# Mutating a nanobody against a Knr4/Smi1-like protein

The target was a Knr4/Smi1-like domain-containing protein from Micromonosporaceae: MSAIYREQEPPAPSDRLDLLERRLGRPLPADYRRYLTESDGGWLADNTGAVKNIFGVGDVPDSASLWEVLDVYRHRVPAWLLPVADDEYGNLICLSLRDTDLGTVWFWDHEEEAGDGAPAEDNIAVRAGSWEQFLETLRPVDR

The starting binder was a 113-residue nanobody (VHH): QVQLVESGGGLVQPGRSLRLSCAASGYTRVISDMAWYRQAPGKQRELVASIFSGGGTFYADSVKGRFTISRDNGKNTVYLQMNSLKPEDTAVYYCNVVSPNYWGQGTQVTVSS

Predicted starting complex, target first:
Amino acid sequence: MSAIYREQEPPAPSDRLDLLERRLGRPLPADYRRYLTESDGGWLADNTGAVKNIFGVGDVPDSASLWEVLDVYRHRVPAWLLPVADDEYGNLICLSLRDTDLGTVWFWDHEEEAGDGAPAEDNIAVRAGSWEQFLETLRPVDR
Amino acid sequence: QVQLVESGGGLVQPGRSLRLSCAASGYTRVISDMAWYRQAPGKQRELVASIFSGGGTFYADSVKGRFTISRDNGKNTVYLQMNSLKPEDTAVYYCNVVSPNYWGQGTQVTVSS
Repeated sequence: MSAIYREQEPPAPSDRLDLLERRLGRPLPADYRRYLTESDGGWLADNTGAVKNIFGVGDVPDSASLWEVLDVYRHRVPAWLLPVADDEYGNLICLSLRDTDLGTVWFWDHEEEAGDGAPAEDNIAVRAGSWEQFLETLRPVDR
Repeated sequence: QVQLVESGGGLVQPGRSLRLSCAASGYTRVISDMAWYRQAPGKQRELVASIFSGGGTFYADSVKGRFTISRDNGKNTVYLQMNSLKPEDTAVYYCNVVSPNYWGQGTQVTVSS
């Protein structure tokens, strides 16, 4: 299922997806990888989740680059979470990289970060069972 | 404006070594992830080696044990040490900054007797 985009990116290049998996040391969740092969993220239309950008791995602006997000958040987000989108309030939508719940979607609450900025687990919560299920929760809204 | 300057290519005999360099300029910040790719005539471009911000590296199976990627302390120059070169390594080698996704013009490596 595709999100509703203001500005949709072309398909992610396969070499960029492969490079991301090399950086992570593991395969991406299959539904998320497949989604990027259809669209390398983009800027979403207003939606019920207030989700702003789905990050991309190819030729995308720095503010929508998964590579930049990984660097910015490397020591702020638990290592087992892959940030894949943000919302209008600066929060992150993440995918679990753990074998036990691979691909489950987690919300990372920017406003509840630890005071020292170290990663914590008291500002995260399960948001959906999979990337596909998460996308199904996003419906258009009027401004 | 980002510029990547590759150097060190050339013609060598099998079994010899070359060292490729890629200097990145025009950046206002430290470059985190860099890679070397290669493209042989009639083939698709393929990843050869990468070096990531955390220090991790990756090598294609075809070069593992023979090639070594490294970077300088300044983090804006990356190297590819290529040992025990084979004719199959003949290709144009491209330096890539992963994000922003920028490519050099390439340097030719030819391994032939």

The site was largely helical. One stretch of the target presented Arg16, Leu19, Arg22 and Arg23, and another presented Trp67, Glu68, Asp71 and Arg74, with Val60, Asp62 and Ser65 in a neighbouring loop. Residues are numbered sequentially along each chain, without an antibody numbering scheme.

All structures and binding changes here were computed by a structure prediction model, and none was measured. Each variant was compared with the baseline, meaning the best design up to that point.

## F52L and F58Y

The first variant combined F52L and F58Y in CDR2. The binder's Phe52 had rested against the target's Leu19, Arg22 and Arg23, and its Phe58 against Arg22. Engineered into the baseline, the pair was predicted to loosen binding greatly.

No reliable pose emerged. Aromatic rings can lie flat against arginine side chains, so removing one ring or adding a hydroxyl to the other may have disturbed that packing. The two effects could not be separated.

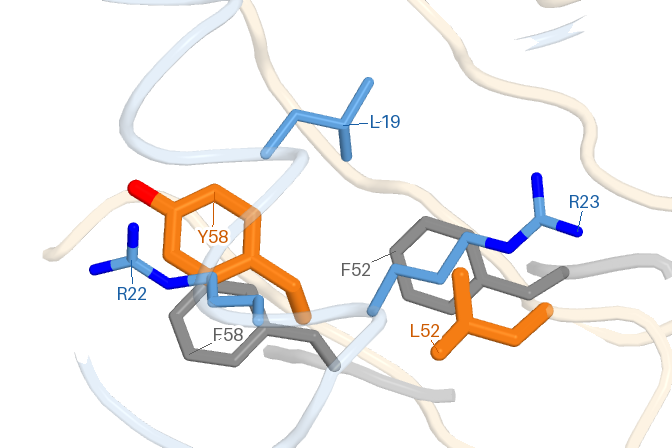
F52L and F58Y with the target's Leu19, Arg22 and Arg23, showing old side chains in gray, new ones in orange and target residues in blue. In every panel, a dashed line is a polar contact in that particular model; only those that persist from model to model count as bonds in the text.

## S32Y

S32Y replaced a CDR1 serine that had hydrogen-bonded to the target's Asp71. Versus the baseline, the variant was predicted to bind about equally well.

The tyrosine only grazed Asp71, which suggested that the serine's hydrogen bond was dispensable. The mutation was not kept.

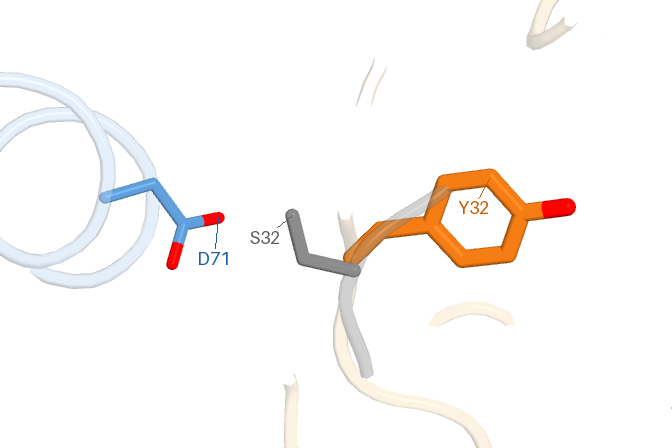
S32Y beside the target's Asp71.

## D33N and F58W

This variant paired D33N with F58W. Asp33, in CDR1, had packed against the target's Arg23 and formed a salt bridge with it, while lying near the like-charged Asp71. Phe58 had leaned on the target's Arg22. The model suggested that the pair severely hindered recognition.

The complex could not be placed with confidence. Either the lost negative charge or the bulkier ring might have been responsible.

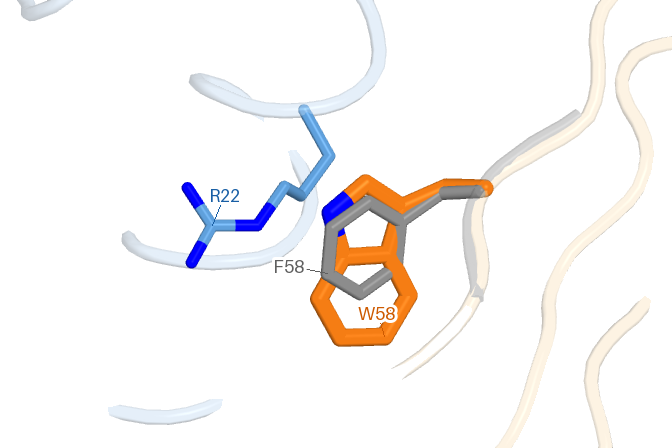
F58W and the target's Arg22, with the variant overlaid on the earlier design's pose.

## D33L and F58Y

D33L and F58Y changed the same binder positions, the partners of the target's Arg23 and Arg22 respectively. On a computed first look, the combination seemed to hurt binding badly.

Again the model found no dependable pose. Leucine cannot form a salt bridge, which offered one explanation, but the tyrosine could also have contributed.

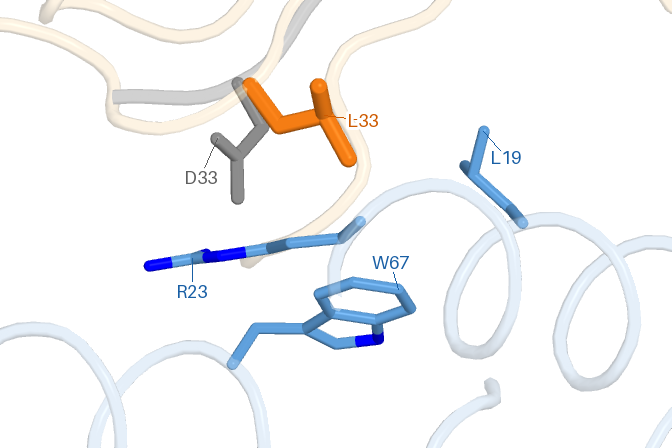
D33L with the target's Leu19, Arg23 and Trp67, the variant superimposed on the earlier design's pose.

## F58L

F58L changed only the binder ring that lay against the target's Arg22. With it in place, the modelled target was engaged far worse than by the baseline.

No convincing pose remained, and this time a single mutation was responsible. Leucine is hydrophobic but lacks a flat aromatic face, so Arg22 probably needed more than a nonpolar neighbour. The starting design remained the baseline.

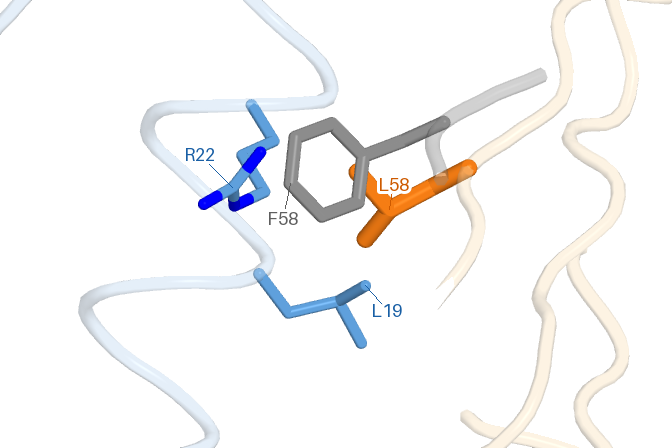
F58L near the target's Leu19 and Arg22.

## V98Q

V98Q altered a CDR3 valine that had nestled against the target's Leu19 and Trp67. The thing to know about this mutation is that it sharply weakened the predicted interaction.

The model settled on no clear binding mode. A polar amide was probably a poor fit for this hydrophobic patch, where it would give up water with little in return.

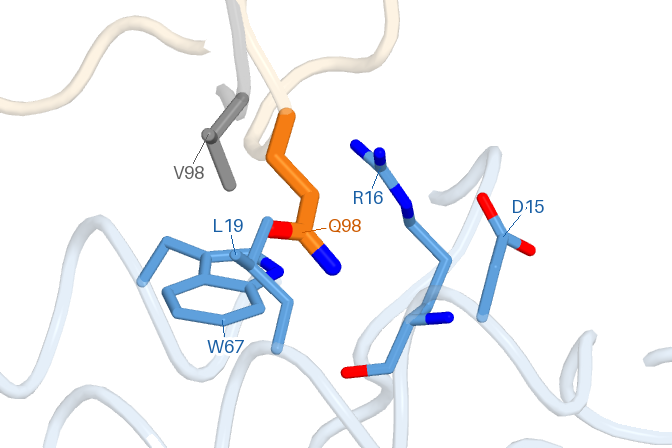
V98Q among the target's Asp15, Arg16, Leu19 and Trp67, with the variant laid over the earlier design's pose.

## V98I

V98I lengthened the same valine, next to the target's Leu19 and Trp67, by one carbon. Introduced into the baseline, it roughly preserved predicted binding.

Isoleucine kept those contacts, packed against the target's Arg16 and made a backbone hydrogen bond to it. Elsewhere, the binder's Asp33 reached Trp67, while its Ser32 and Tyr37 lost their hydrogen bonds to Asp71 and Arg16. Gains and losses may have cancelled, and the baseline did not change.

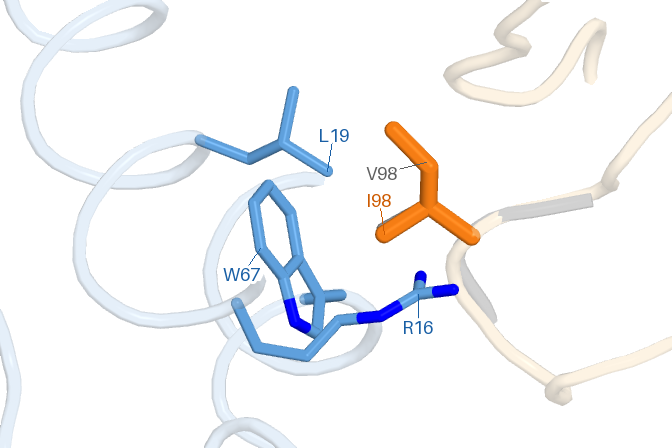
V98I with the target's Arg16, Leu19 and Trp67.

## R29K

R29K exchanged positive side chains in CDR1, where the binder's Arg29 had formed a salt bridge with the target's Glu68. Versus the baseline, the variant was expected to bind better.

Lysine made the same salt bridge, so the contacts did not explain the gain. R29K was carried forward into the new baseline.

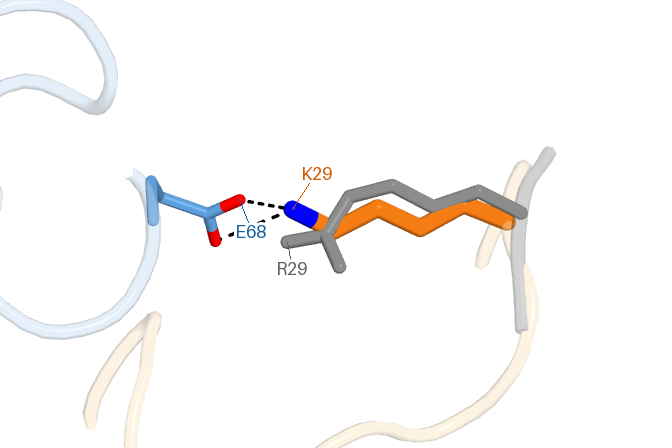
R29K opposite the target's Glu68.

## D33N

D33N was then made alone, at the binder aspartate that packed and paired with the target's Arg23. The model suggested that it strongly hindered recognition.

No trustworthy pose was found. Asparagine is close to aspartate in size and shape but is neutral, so the negative charge appeared to be important. The mutation was dropped.

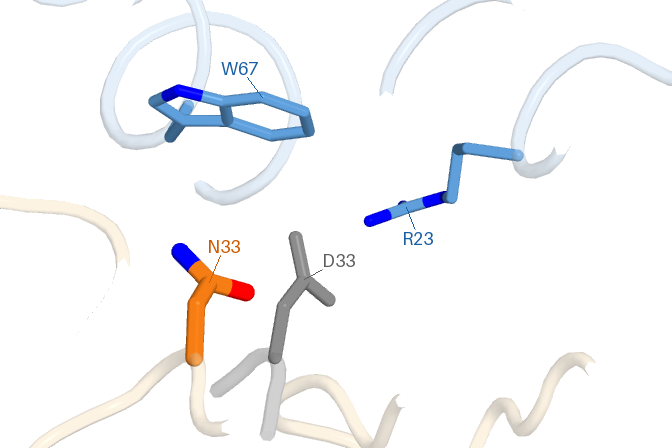
D33N beside the target's Arg23 and Trp67.

## G54N

G54N added a side chain to a CDR2 glycine that had scarcely reached the target's Arg74. A look at the prediction indicated that it helped binding.

The asparagine packed against Arg74, probably making use of surface that glycine had left uncovered. It joined Lys29 in the baseline.

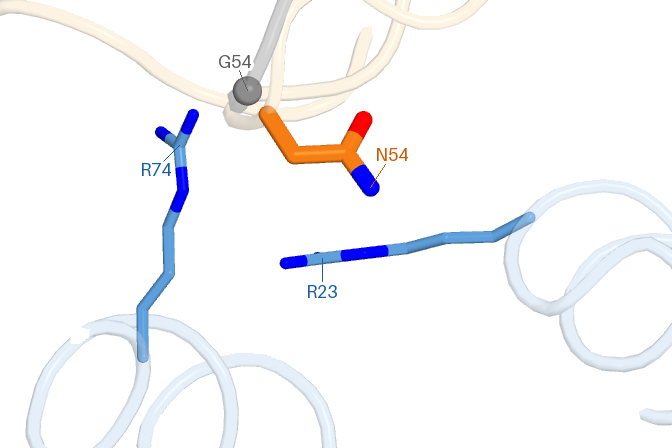
G54N with the target's Arg23 and Arg74.

## S99D

S99D changed a CDR3 serine that hydrogen-bonded to the target's Ser65 and touched Trp67. With the mutation in place, the target was predicted to be engaged less well than by the baseline.

Aspartate retained both contacts but brought a negative charge close to the target's Glu68. Repulsion was the likely cost, and the variant was set aside.

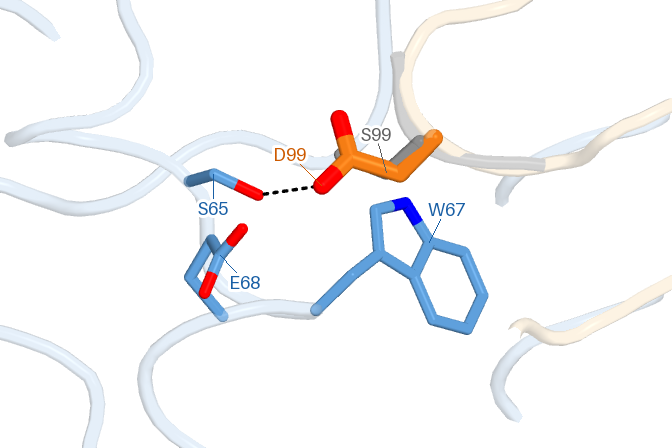
S99D near the target's Ser65, Trp67 and Glu68.

## V98I and S99F

V98I and S99F were made together in CDR3. In the baseline, Val98 touched the target's Leu19 and Trp67 and made a backbone hydrogen bond to Arg16, while Ser99 contacted Ser65 and Trp67. The main point about this pair is that it strengthened the computed interaction.

Ile98 kept the valine's contacts and added packing against Arg16. Phe99 gave up the hydrogen bond to Ser65 but spread across the target's Val60, Asp62, Ser65, Trp67 and Glu68. The binder's Asp33 lost its packing against Arg23 but retained the salt bridge.

Since V98I alone had been neutral in an earlier baseline, the broad, uncharged ring was the likelier source of the gain. S99F was never tested alone, however, so the two may have cooperated. Both were carried forward.

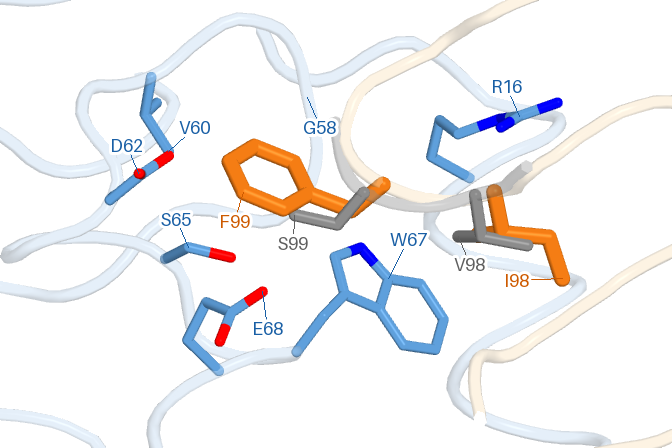
V98I and S99F with the target's Arg16, Gly58, Val60, Asp62, Ser65, Trp67 and Glu68.

## S53D and F58V

S53D and F58V both fell in CDR2. Ser53 had hydrogen-bonded to the target's Arg23 and Asp71, with a backbone hydrogen bond to Arg74, and Phe58 still lay against Arg22. Built into the baseline, the mutations greatly loosened predicted binding.

The resulting pose was too uncertain to interpret. The new aspartate might have repelled Asp71, and valine removed the ring at position 58, as leucine had. Neither could be singled out, and neither was kept.

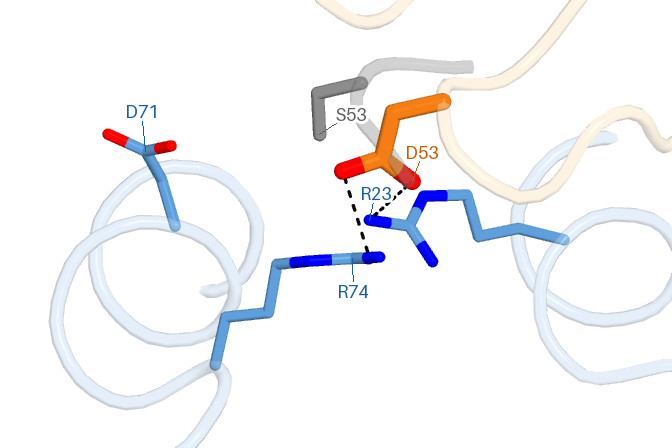
S53D among the target's Arg23, Asp71 and Arg74.

## N54G

N54G restored glycine where the binder's Asn54 had packed against the target's Arg74 and made a backbone hydrogen bond to it. Versus the baseline, this variant was predicted to bind worse.

Glycine made only glancing contact with Arg74, and the return of the hydrogen bond from the binder's Ser32 to Asp71 did not compensate. The reversal supported the value of contact with Arg74, and Asn54 stayed.

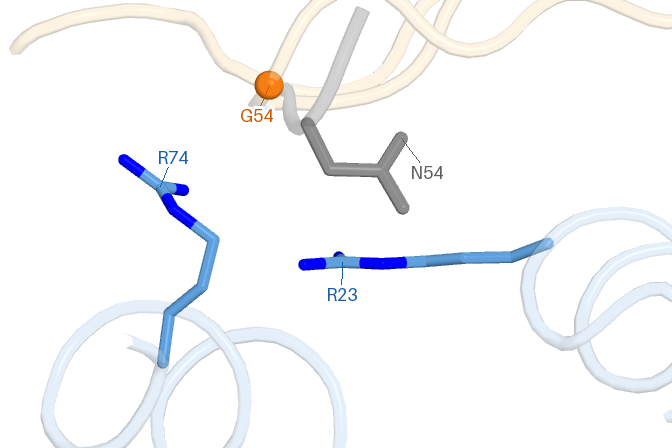
N54G with the target's Arg23 and Arg74.

## K29R

K29R restored arginine where the binder's Lys29 had by then formed salt bridges with the target's Glu68 and Asp71. The model suggested that it had little effect on recognition.

Arginine held no consistent target contact, so these salt bridges appeared dispensable in this baseline. The earlier advantage of lysine may have depended on the surrounding design. Lys29 was retained.

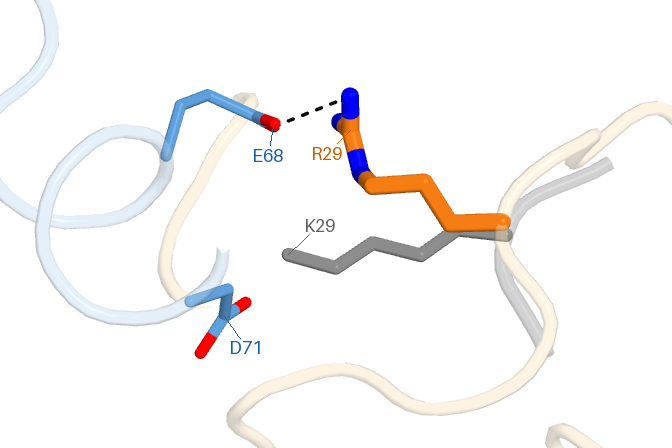
K29R near the target's Glu68 and Asp71.

## D33E

D33E lengthened the binder side chain that formed a salt bridge with the target's Arg23 and sat close to Asp71. On inspection of the prediction, it seemed to hurt binding severely.

Glutamate kept the salt bridge and packed against Arg23 and Trp67, so the contacts did not account for the loss. Taken with D33N, the result suggested that this position needed both the charge and the short reach of aspartate. The baseline was unchanged.

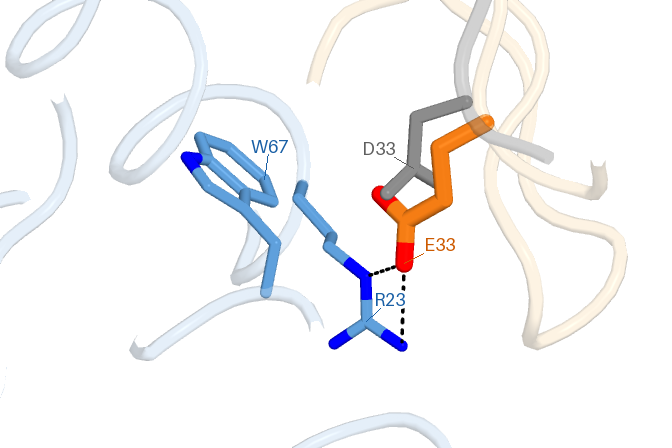
D33E beside the target's Arg23 and Trp67.

## The final design and what the target wanted

The best design overall carried R29K, G54N, V98I and S99F: QVQLVESGGGLVQPGRSLRLSCAASGYTKVISDMAWYRQAPGKQRELVASIFSNGGTFYADSVKGRFTISRDNGKNTVYLQMNSLKPEDTAVYYCNVIFPNYWGQGTQVTVSS

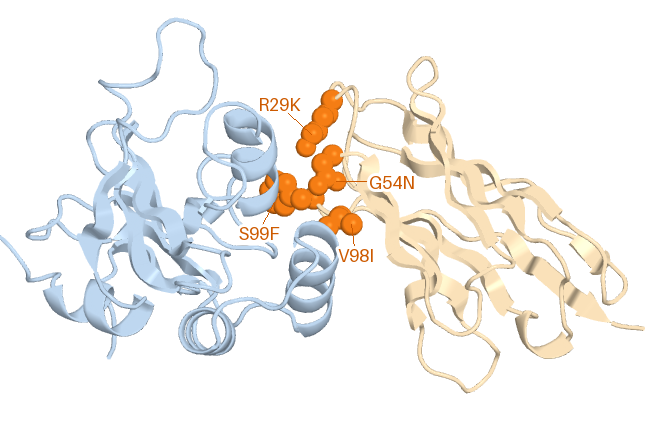
The whole final complex, with the target in pale blue, the binder in pale orange and side chains that differ from the start as orange spheres.

This design had a confidently modelled interface and was predicted to bind far better than the starting nanobody.

The predictions favored aspartate at binder position 33, facing the target's Arg23, and phenylalanine at 58, against Arg22. Position 98 suited valine or isoleucine over the target's Leu19 and Trp67. Alongside Ile98, phenylalanine at 99 covered Trp67 and the adjacent loop, while asparagine at 54 was preferred to glycine beside Arg74. Lysine at 29 helped in one setting only, and position 32 tolerated tyrosine.

The binder's Phe52 and Ser53 also contacted the target's arginines but were changed only together with position 58, so their individual importance remained open. Its Tyr37, Asn96 and Asn101 hydrogen-bonded to Arg16, and Leu47 touched Leu19, though none of these was varied.

The predictions argued against neutralizing or lengthening Asp33, replacing Phe58, placing a polar side chain such as glutamine at 98, or putting a negative charge at 99 beside the target's Glu68.